Researcher: The target is Peptidase M20 from unclassified candidate division NC10, possibly a single domain of it.

Its sequence: MSRESYMTLLRTADPRIAELLDQGFEFVTNAFRSGQAPRGVPARDCDQMAARLRREGWEVELAPAYDERGKALPQMASLWRRPSA

The starting minibinder: SAKELGEWVFAFGMGDPDFAKALLKQLKKTAKNEEEFKSILRRLHKVLKPVPNDEVVEAIEKMLNE

Structure prediction before any mutation:
Amino acid sequence: MSRESYMTLLRTADPRIAELLDQGFEFVTNAFRSGQAPRGVPARDCDQMAARLRREGWEVELAPAYDERGKALPQMASLWRRPSA
Amino acid sequence: SAKELGEWVFAFGMGDPDFAKALLKQLKKTAKNEEEFKSILRRLHKVLKPVPNDEVVEAIEKMLNE
Repeated sequence: MSRESYMTLLRTADPRIAELLDQGFEFVTNAFRSGQAPRGVPARDCDQMAARLRREGWEVELAPAYDERGKALPQMASLWRRPSA
Repeated sequence: SAKELGEWVFAFGMGDPDFAKALLKQLKKTAKNEEEFKSILRRLHKVLKPVPNDEVVEAIEKMLNE
């Protein structure tokens, strides 16, 4: 599945993601929700990653995460970024 | 479980390829046997493959040939 096909899937699966795409947000990665990350991987926590991106000057939003079939991954969130205006 | 690790390989493969590759190594350790490991790898390969030169896809292909 290409990154473009995945974006099409996400737009169809989730109205919030469709709205983020329409607002010019770009997919960064999926990451674990706080408290769901396996031990020893705090850098892949969605709140910590969002905080780092915001310190770097990005607007950041979180949305639900989905697998390749559009099924929700409740342990995870997707991170979206765009340049600050 | 090996099934959950496969889901995480896909999820991180879309934006964090270094972590996805680390999860592939953990998947190899977690699978019950070579057959289960290769079965999950073939599924991930089918799902991820359309992107040429993707480093996660390359790692999967290498492991399938080992």

What is the site like?

Modeller: The target offers nonpolar surface at Y6, F27, F32, P38, V41 and M76, polar strand residues T29 and N30, and charged loops carrying R44, D67, E68, R69 and K71. All structures and binding outcomes here are computed, not measured.

Researcher: Would you expect the binder swap D16->N to destabilise the complex?

Modeller: Yes, the complex is likely destabilised. D16, in a binder loop, forms a salt bridge with target R44. Asparagine keeps the shape but removes the charge, which may be why no reliable pose emerges.

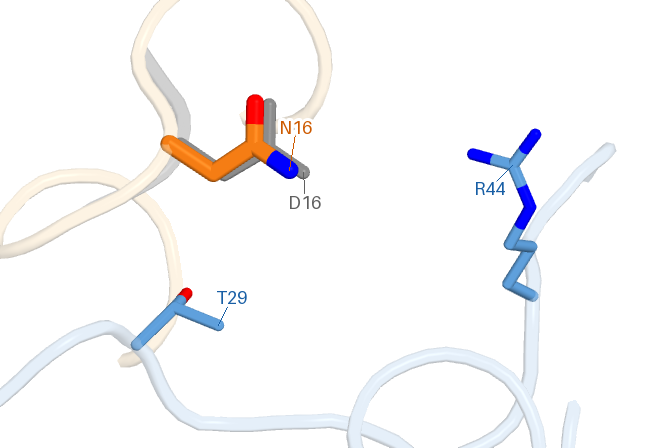
D16->N near target T29 and R44, with the old side chain gray, the new one orange and target residues blue. In every panel, a dashed line is a polar contact in that particular model; the description keeps to bonds found in a majority of the models.

Researcher: Does A11->Q sacrifice binding strength?

Modeller: Yes, predicted strength drops. A11, in helix 1, lies against target N30 and M76 and makes a backbone hydrogen bond to that asparagine. The variant cannot be placed with confidence, suggesting too little room for glutamine.

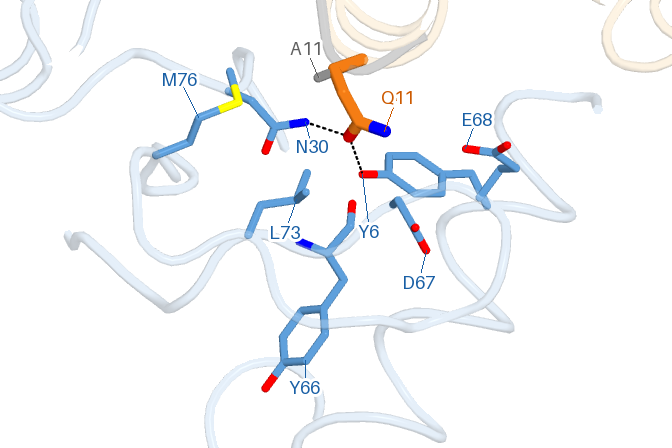
A11->Q among target residues including N30, L73 and M76.

Researcher: I only have budget for variants that improve binding. Does F10->Y qualify?

Modeller: It doesn't; predicted binding goes down. F10, in helix 1, nestles among target M1, Y6, D67 and E68. Tyrosine's extra hydroxyl may be hard to bury there, though there is no dependable pose to check.

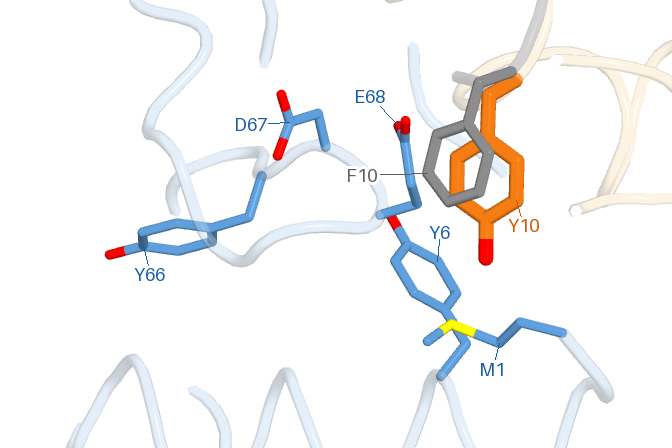
F10->Y beside target M1, Y6, D67 and E68.

Researcher: Would one anticipate the F12->M variant to bind less well than the current lead?

Modeller: No, comparable binding is anticipated. F12, in helix 1, touches target N30, A31, F32, R44 and M76; methionine keeps only the first and last. New salt bridges from binder E7 to target R69 and K71 may compensate. The starting design remains the current lead.

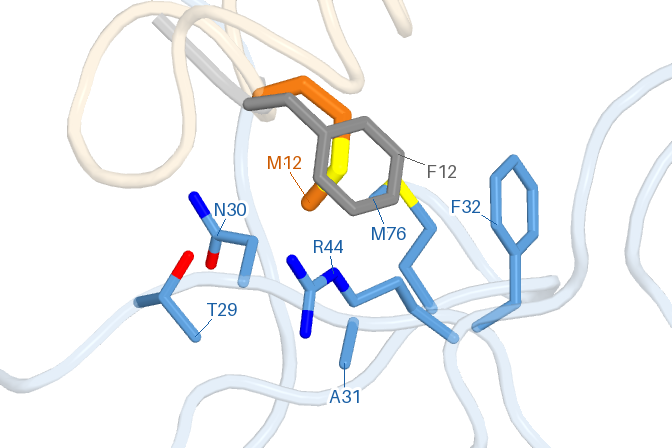
F12->M with target N30, A31, F32, R44 and M76.

Researcher: Gain, loss or no change from W8->V/M14->Q?

Modeller: A predicted loss, with no trustworthy pose. In helix 1, W8 covers target F32 and P38, while M14 meets target Y6 and F27. Shrinking one and making the other polar could each cost nonpolar packing, but their effects cannot be separated.

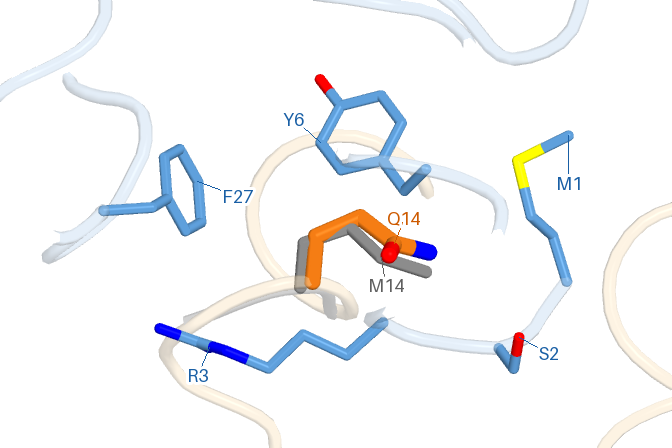
M14->Q near target R3, Y6 and F27.

Researcher: How would you characterise the impact of W8->Y on the bound state?

Modeller: The modelled bound state is stabilised, and this becomes the current lead. Tyrosine retains target F32 and P38 and adds M76. Binder F19 also reaches target P42, and binder L23 reaches target V41, so the smaller aromatic ring may let helix 2 settle closer.

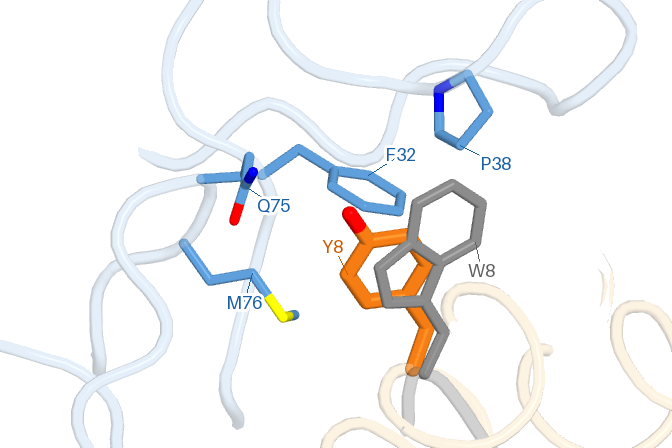
W8->Y with target F32, P38, Q75 and M76.

Researcher: Would you expect V47->H to destabilise the complex?

Modeller: Yes, it is likely less stable than the current lead. At this helix 3 position, both residues touch target E68 and make a backbone-to-backbone hydrogen bond with target M1. The contacts don't explain the loss.

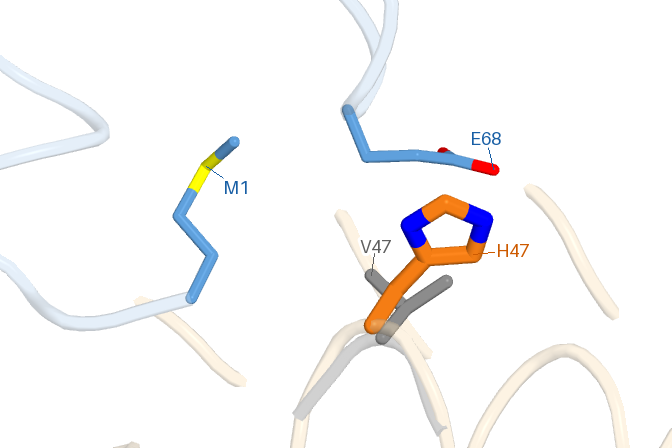
V47->H beside target M1 and E68.

Researcher: Does E7->W/V47->F sacrifice binding strength?

Modeller: Yes, predicted strength falls sharply. E7, in helix 1, rests against target L73, and binder V47 against target E68. Two bulky rings may crowd this target loop, but the variant's placement is uncertain and neither swap can be blamed alone.

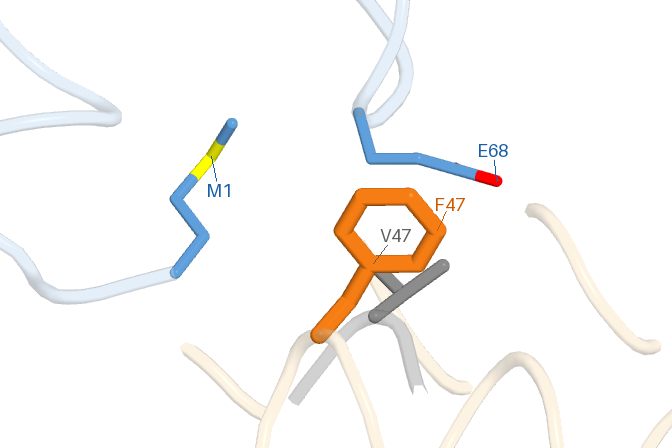
V47->F beside target M1 and E68.

Researcher: Does F19->Q earn a place in a budget reserved for better binding?

Modeller: It doesn't; predicted binding is flat, so the current lead stays. F19, in helix 2, spans target F32, V41, P42 and R44, whereas glutamine touches only target A43. Binder D16 loses its salt bridge, while binder E7 gains one to target K71, perhaps offsetting the losses.

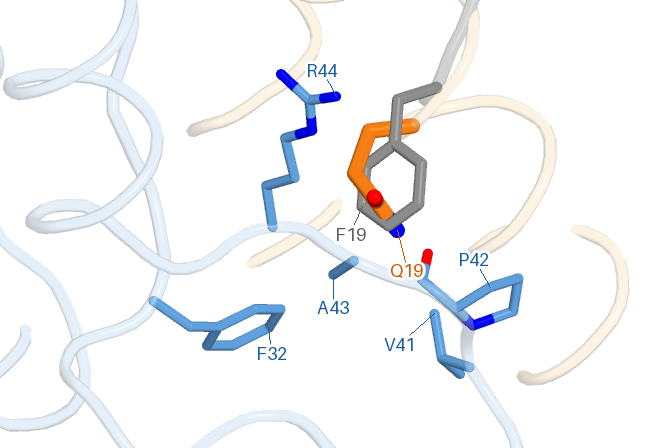
F19->Q with target F32, V41, P42, A43 and R44.

Researcher: Would one anticipate weaker binding from D16->Q?

Modeller: Yes, much weaker binding is anticipated, and no credible pose is found. Like asparagine, glutamine cannot form the salt bridge with target R44, and its extra length may also fit the binder loop poorly.

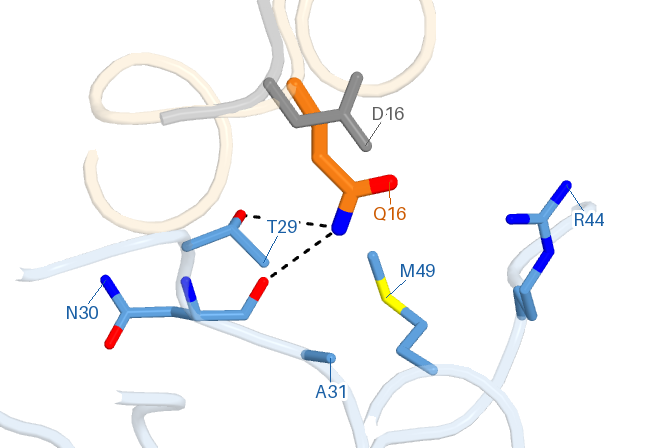
D16->Q near target T29, R44 and M49.

Researcher: Gain, loss or no change from F12->Y?

Modeller: A computed loss. Tyrosine keeps most of phenylalanine's packing and adds hydrogen bonds to the backbone of target F32 and R44. Those bonds may not repay the cost of stripping water from the hydroxyl and fitting it in.

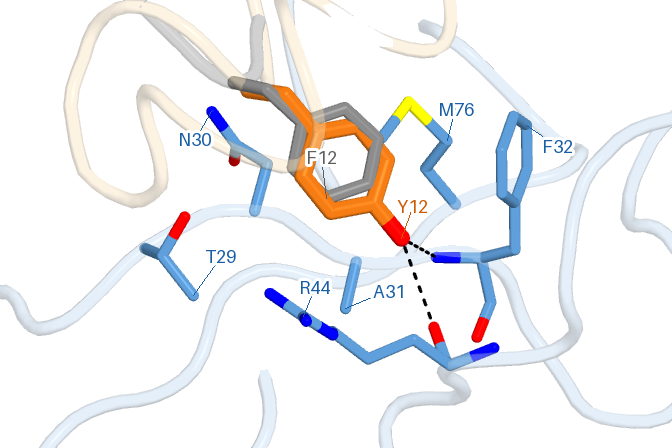
F12->Y with target N30, F32, R44 and M76.

Researcher: How would you characterise the impact of G15->T on the bound state?

Modeller: Its predicted stability is about the same, so glycine stays. This loop residue only grazes the target, while threonine contacts target F27 and hydrogen-bonds to target T29. However, binder M14 loses target F27 and binder V51 loses target S2, which may cancel the benefit.

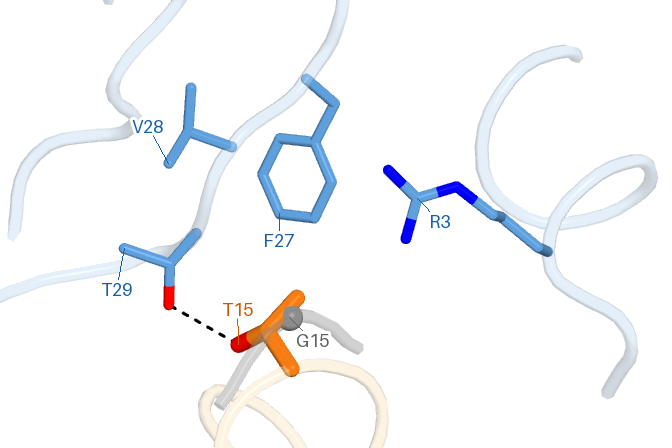
G15->T near target R3, F27, V28 and T29.

Researcher: Would you expect F19->Y/L48->Y to destabilise the complex?

Modeller: Yes, it is likely destabilised. Binder Y19 keeps the ring's contacts and adds a hydrogen bond to the backbone of target P42; position 48, in helix 3, still only brushes target M1. Binder Y8 loses target P38 and binder P50 loses target M1, which might outweigh the gains. Either swap could be responsible.

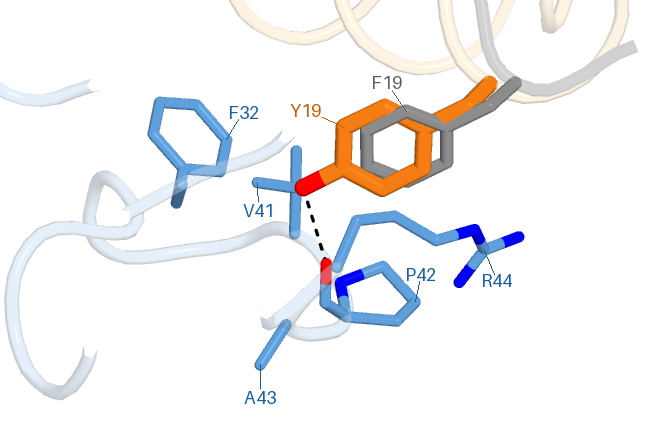
F19->Y with target F32, V41, P42 and R44.

Researcher: Does E7->L/V47->Y sacrifice binding strength?

Modeller: Yes, the prediction is weaker. Position 7 still touches target L73, and position 47 keeps target M1 and E68. Only binder V51's contact with target S2 disappears, so the contacts explain little. Removing an acid near the target's basic R69 and K71 might contribute.

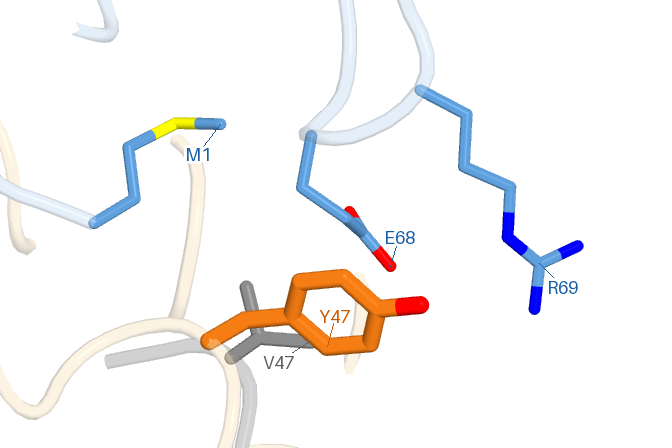
V47->Y near target M1, E68 and R69.

Researcher: If I can only pay for improved binding, does R43->K qualify?

Modeller: It doesn't; computed binding is flat, and arginine stays. R43, in helix 3, forms a salt bridge with target E68 but sits near the positive target R69. Lysine makes no lasting contact, plausibly shedding an attraction and a repulsion together.

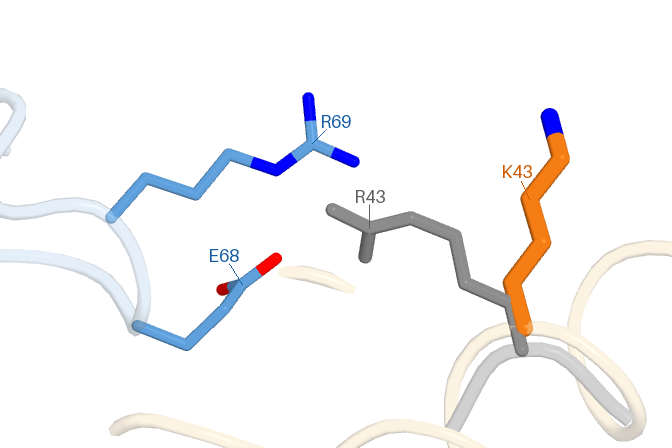
R43->K beside target E68 and R69.

Researcher: Would one anticipate F12->A/V51->G to bind less well than the current lead?

Modeller: No; one would anticipate far better binding, and both swaps join Y8 in the current lead. Alanine gives up phenylalanine's broad packing and just skims target T29, while loop residue 51 loosens its contact with target S2. Elsewhere, binder L5 gains target P38 and binder E7 forms a salt bridge with target K71. Less bulk may let helix 1 seat better, but neither swap can be credited alone.

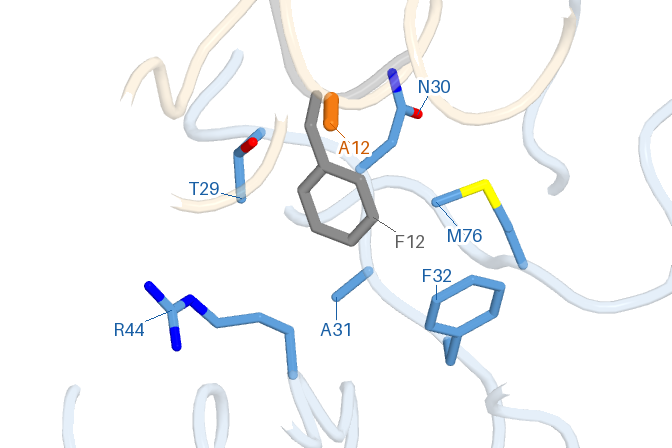
F12->A with target T29, N30, F32, R44 and M76.

Researcher: Gain, loss or no change from A11->F/L23->W?

Modeller: A large predicted loss, without a reliable pose. A11 fits against target N30 and M76, and L23, in helix 2, against target F32 and V41. Crowding at position 11 would agree with the glutamine result, though the tryptophan could also be at fault.

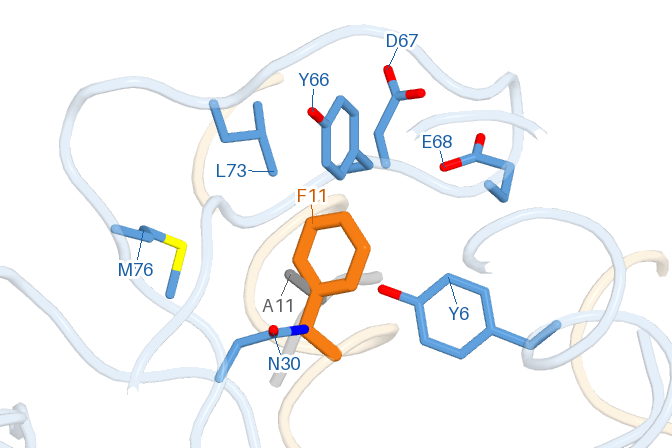
A11->F among target residues including N30, L73 and M76.

Researcher: How would you characterise the impact of F19->Q on the current lead's bound state?

Modeller: It is predicted to be stabilised, and the swap is carried forward. Phenylalanine's contacts with target F32, R44 and M76 give way to packing against target A43 and a hydrogen bond to the backbone of target P42. Binder D16 trades its salt bridge for a backbone hydrogen bond to target T29. This swap is neutral without F12->A/V51->G, so that pair may position the amide to reach the target's loop backbone.

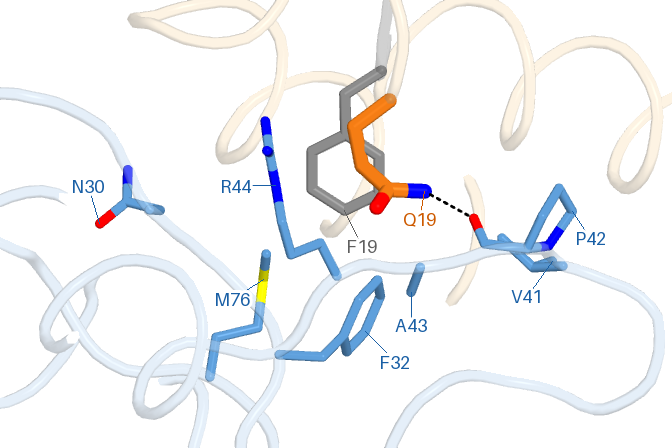
F19->Q with target F32, P42, A43, R44 and M76.

Researcher: Would you expect A12->V to destabilise the complex?

Modeller: Yes, it is likely destabilised. Both residues make only glancing contact with target T29, N30 and M76, so the contacts offer no explanation. Valine's branched side chain may suit the helix less well.

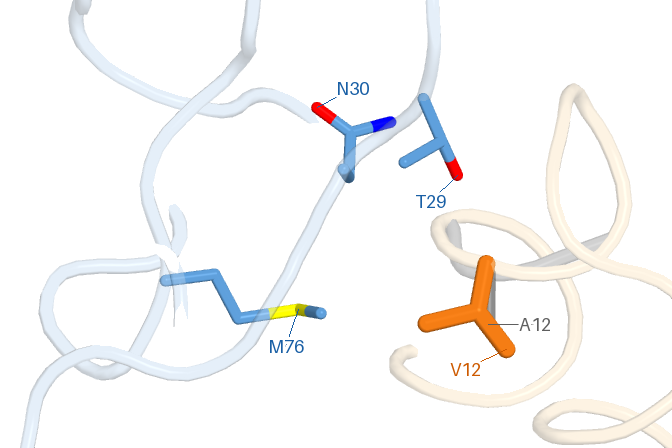
A12->V near target T29, N30 and M76.

Researcher: Which design is best overall?

Modeller: The one carrying W8->Y/F12->A/F19->Q/V51->G. It is predicted to bind far better than the start, with a confidently modelled interface.

Its sequence: SAKELGEYVFAAGMGDPDQAKALLKQLKKTAKNEEEFKSILRRLHKVLKPGPNDEVVEAIEKMLNE

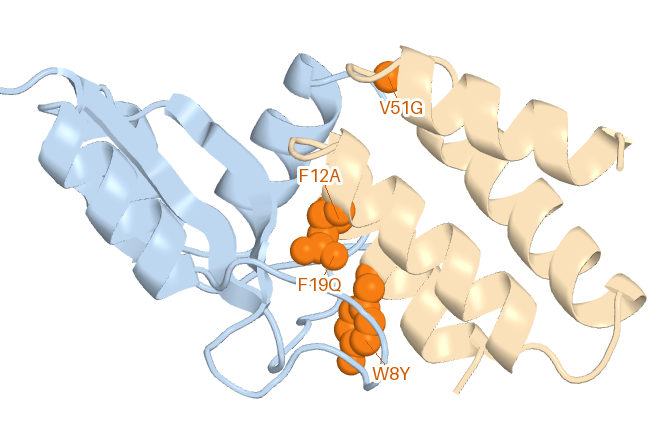
The final complex, with the target pale blue, the binder pale orange and side chains that differ from the start as orange spheres.

Researcher: What does this target want from a binder?

Modeller: The predictions favor an interface centred on helix 1: tyrosine at 8 against target F32, P38 and M76, phenylalanine at 10 and methionine at 14 around target Y6, and a small alanine at 11 against target N30. Glutamate at 7 pairs with target R69 and K71.

They also favor alanine at 12 together with glycine at 51 and, in that setting, glutamine at 19 bonding to the backbone of target P42. Leucine at 23 covers target F32 and V41, while valine at 47 and proline at 50 hold target M1 through backbone hydrogen bonds. Aspartate is preferred to either amide at 16, although those comparisons come from designs that still have its salt bridge.

They argue against bulk at 11, tyrosine at 10 or 12, valine at 12 and probably rings at 47, where some evidence comes from paired swaps. More contacts alone do not ensure better predicted binding.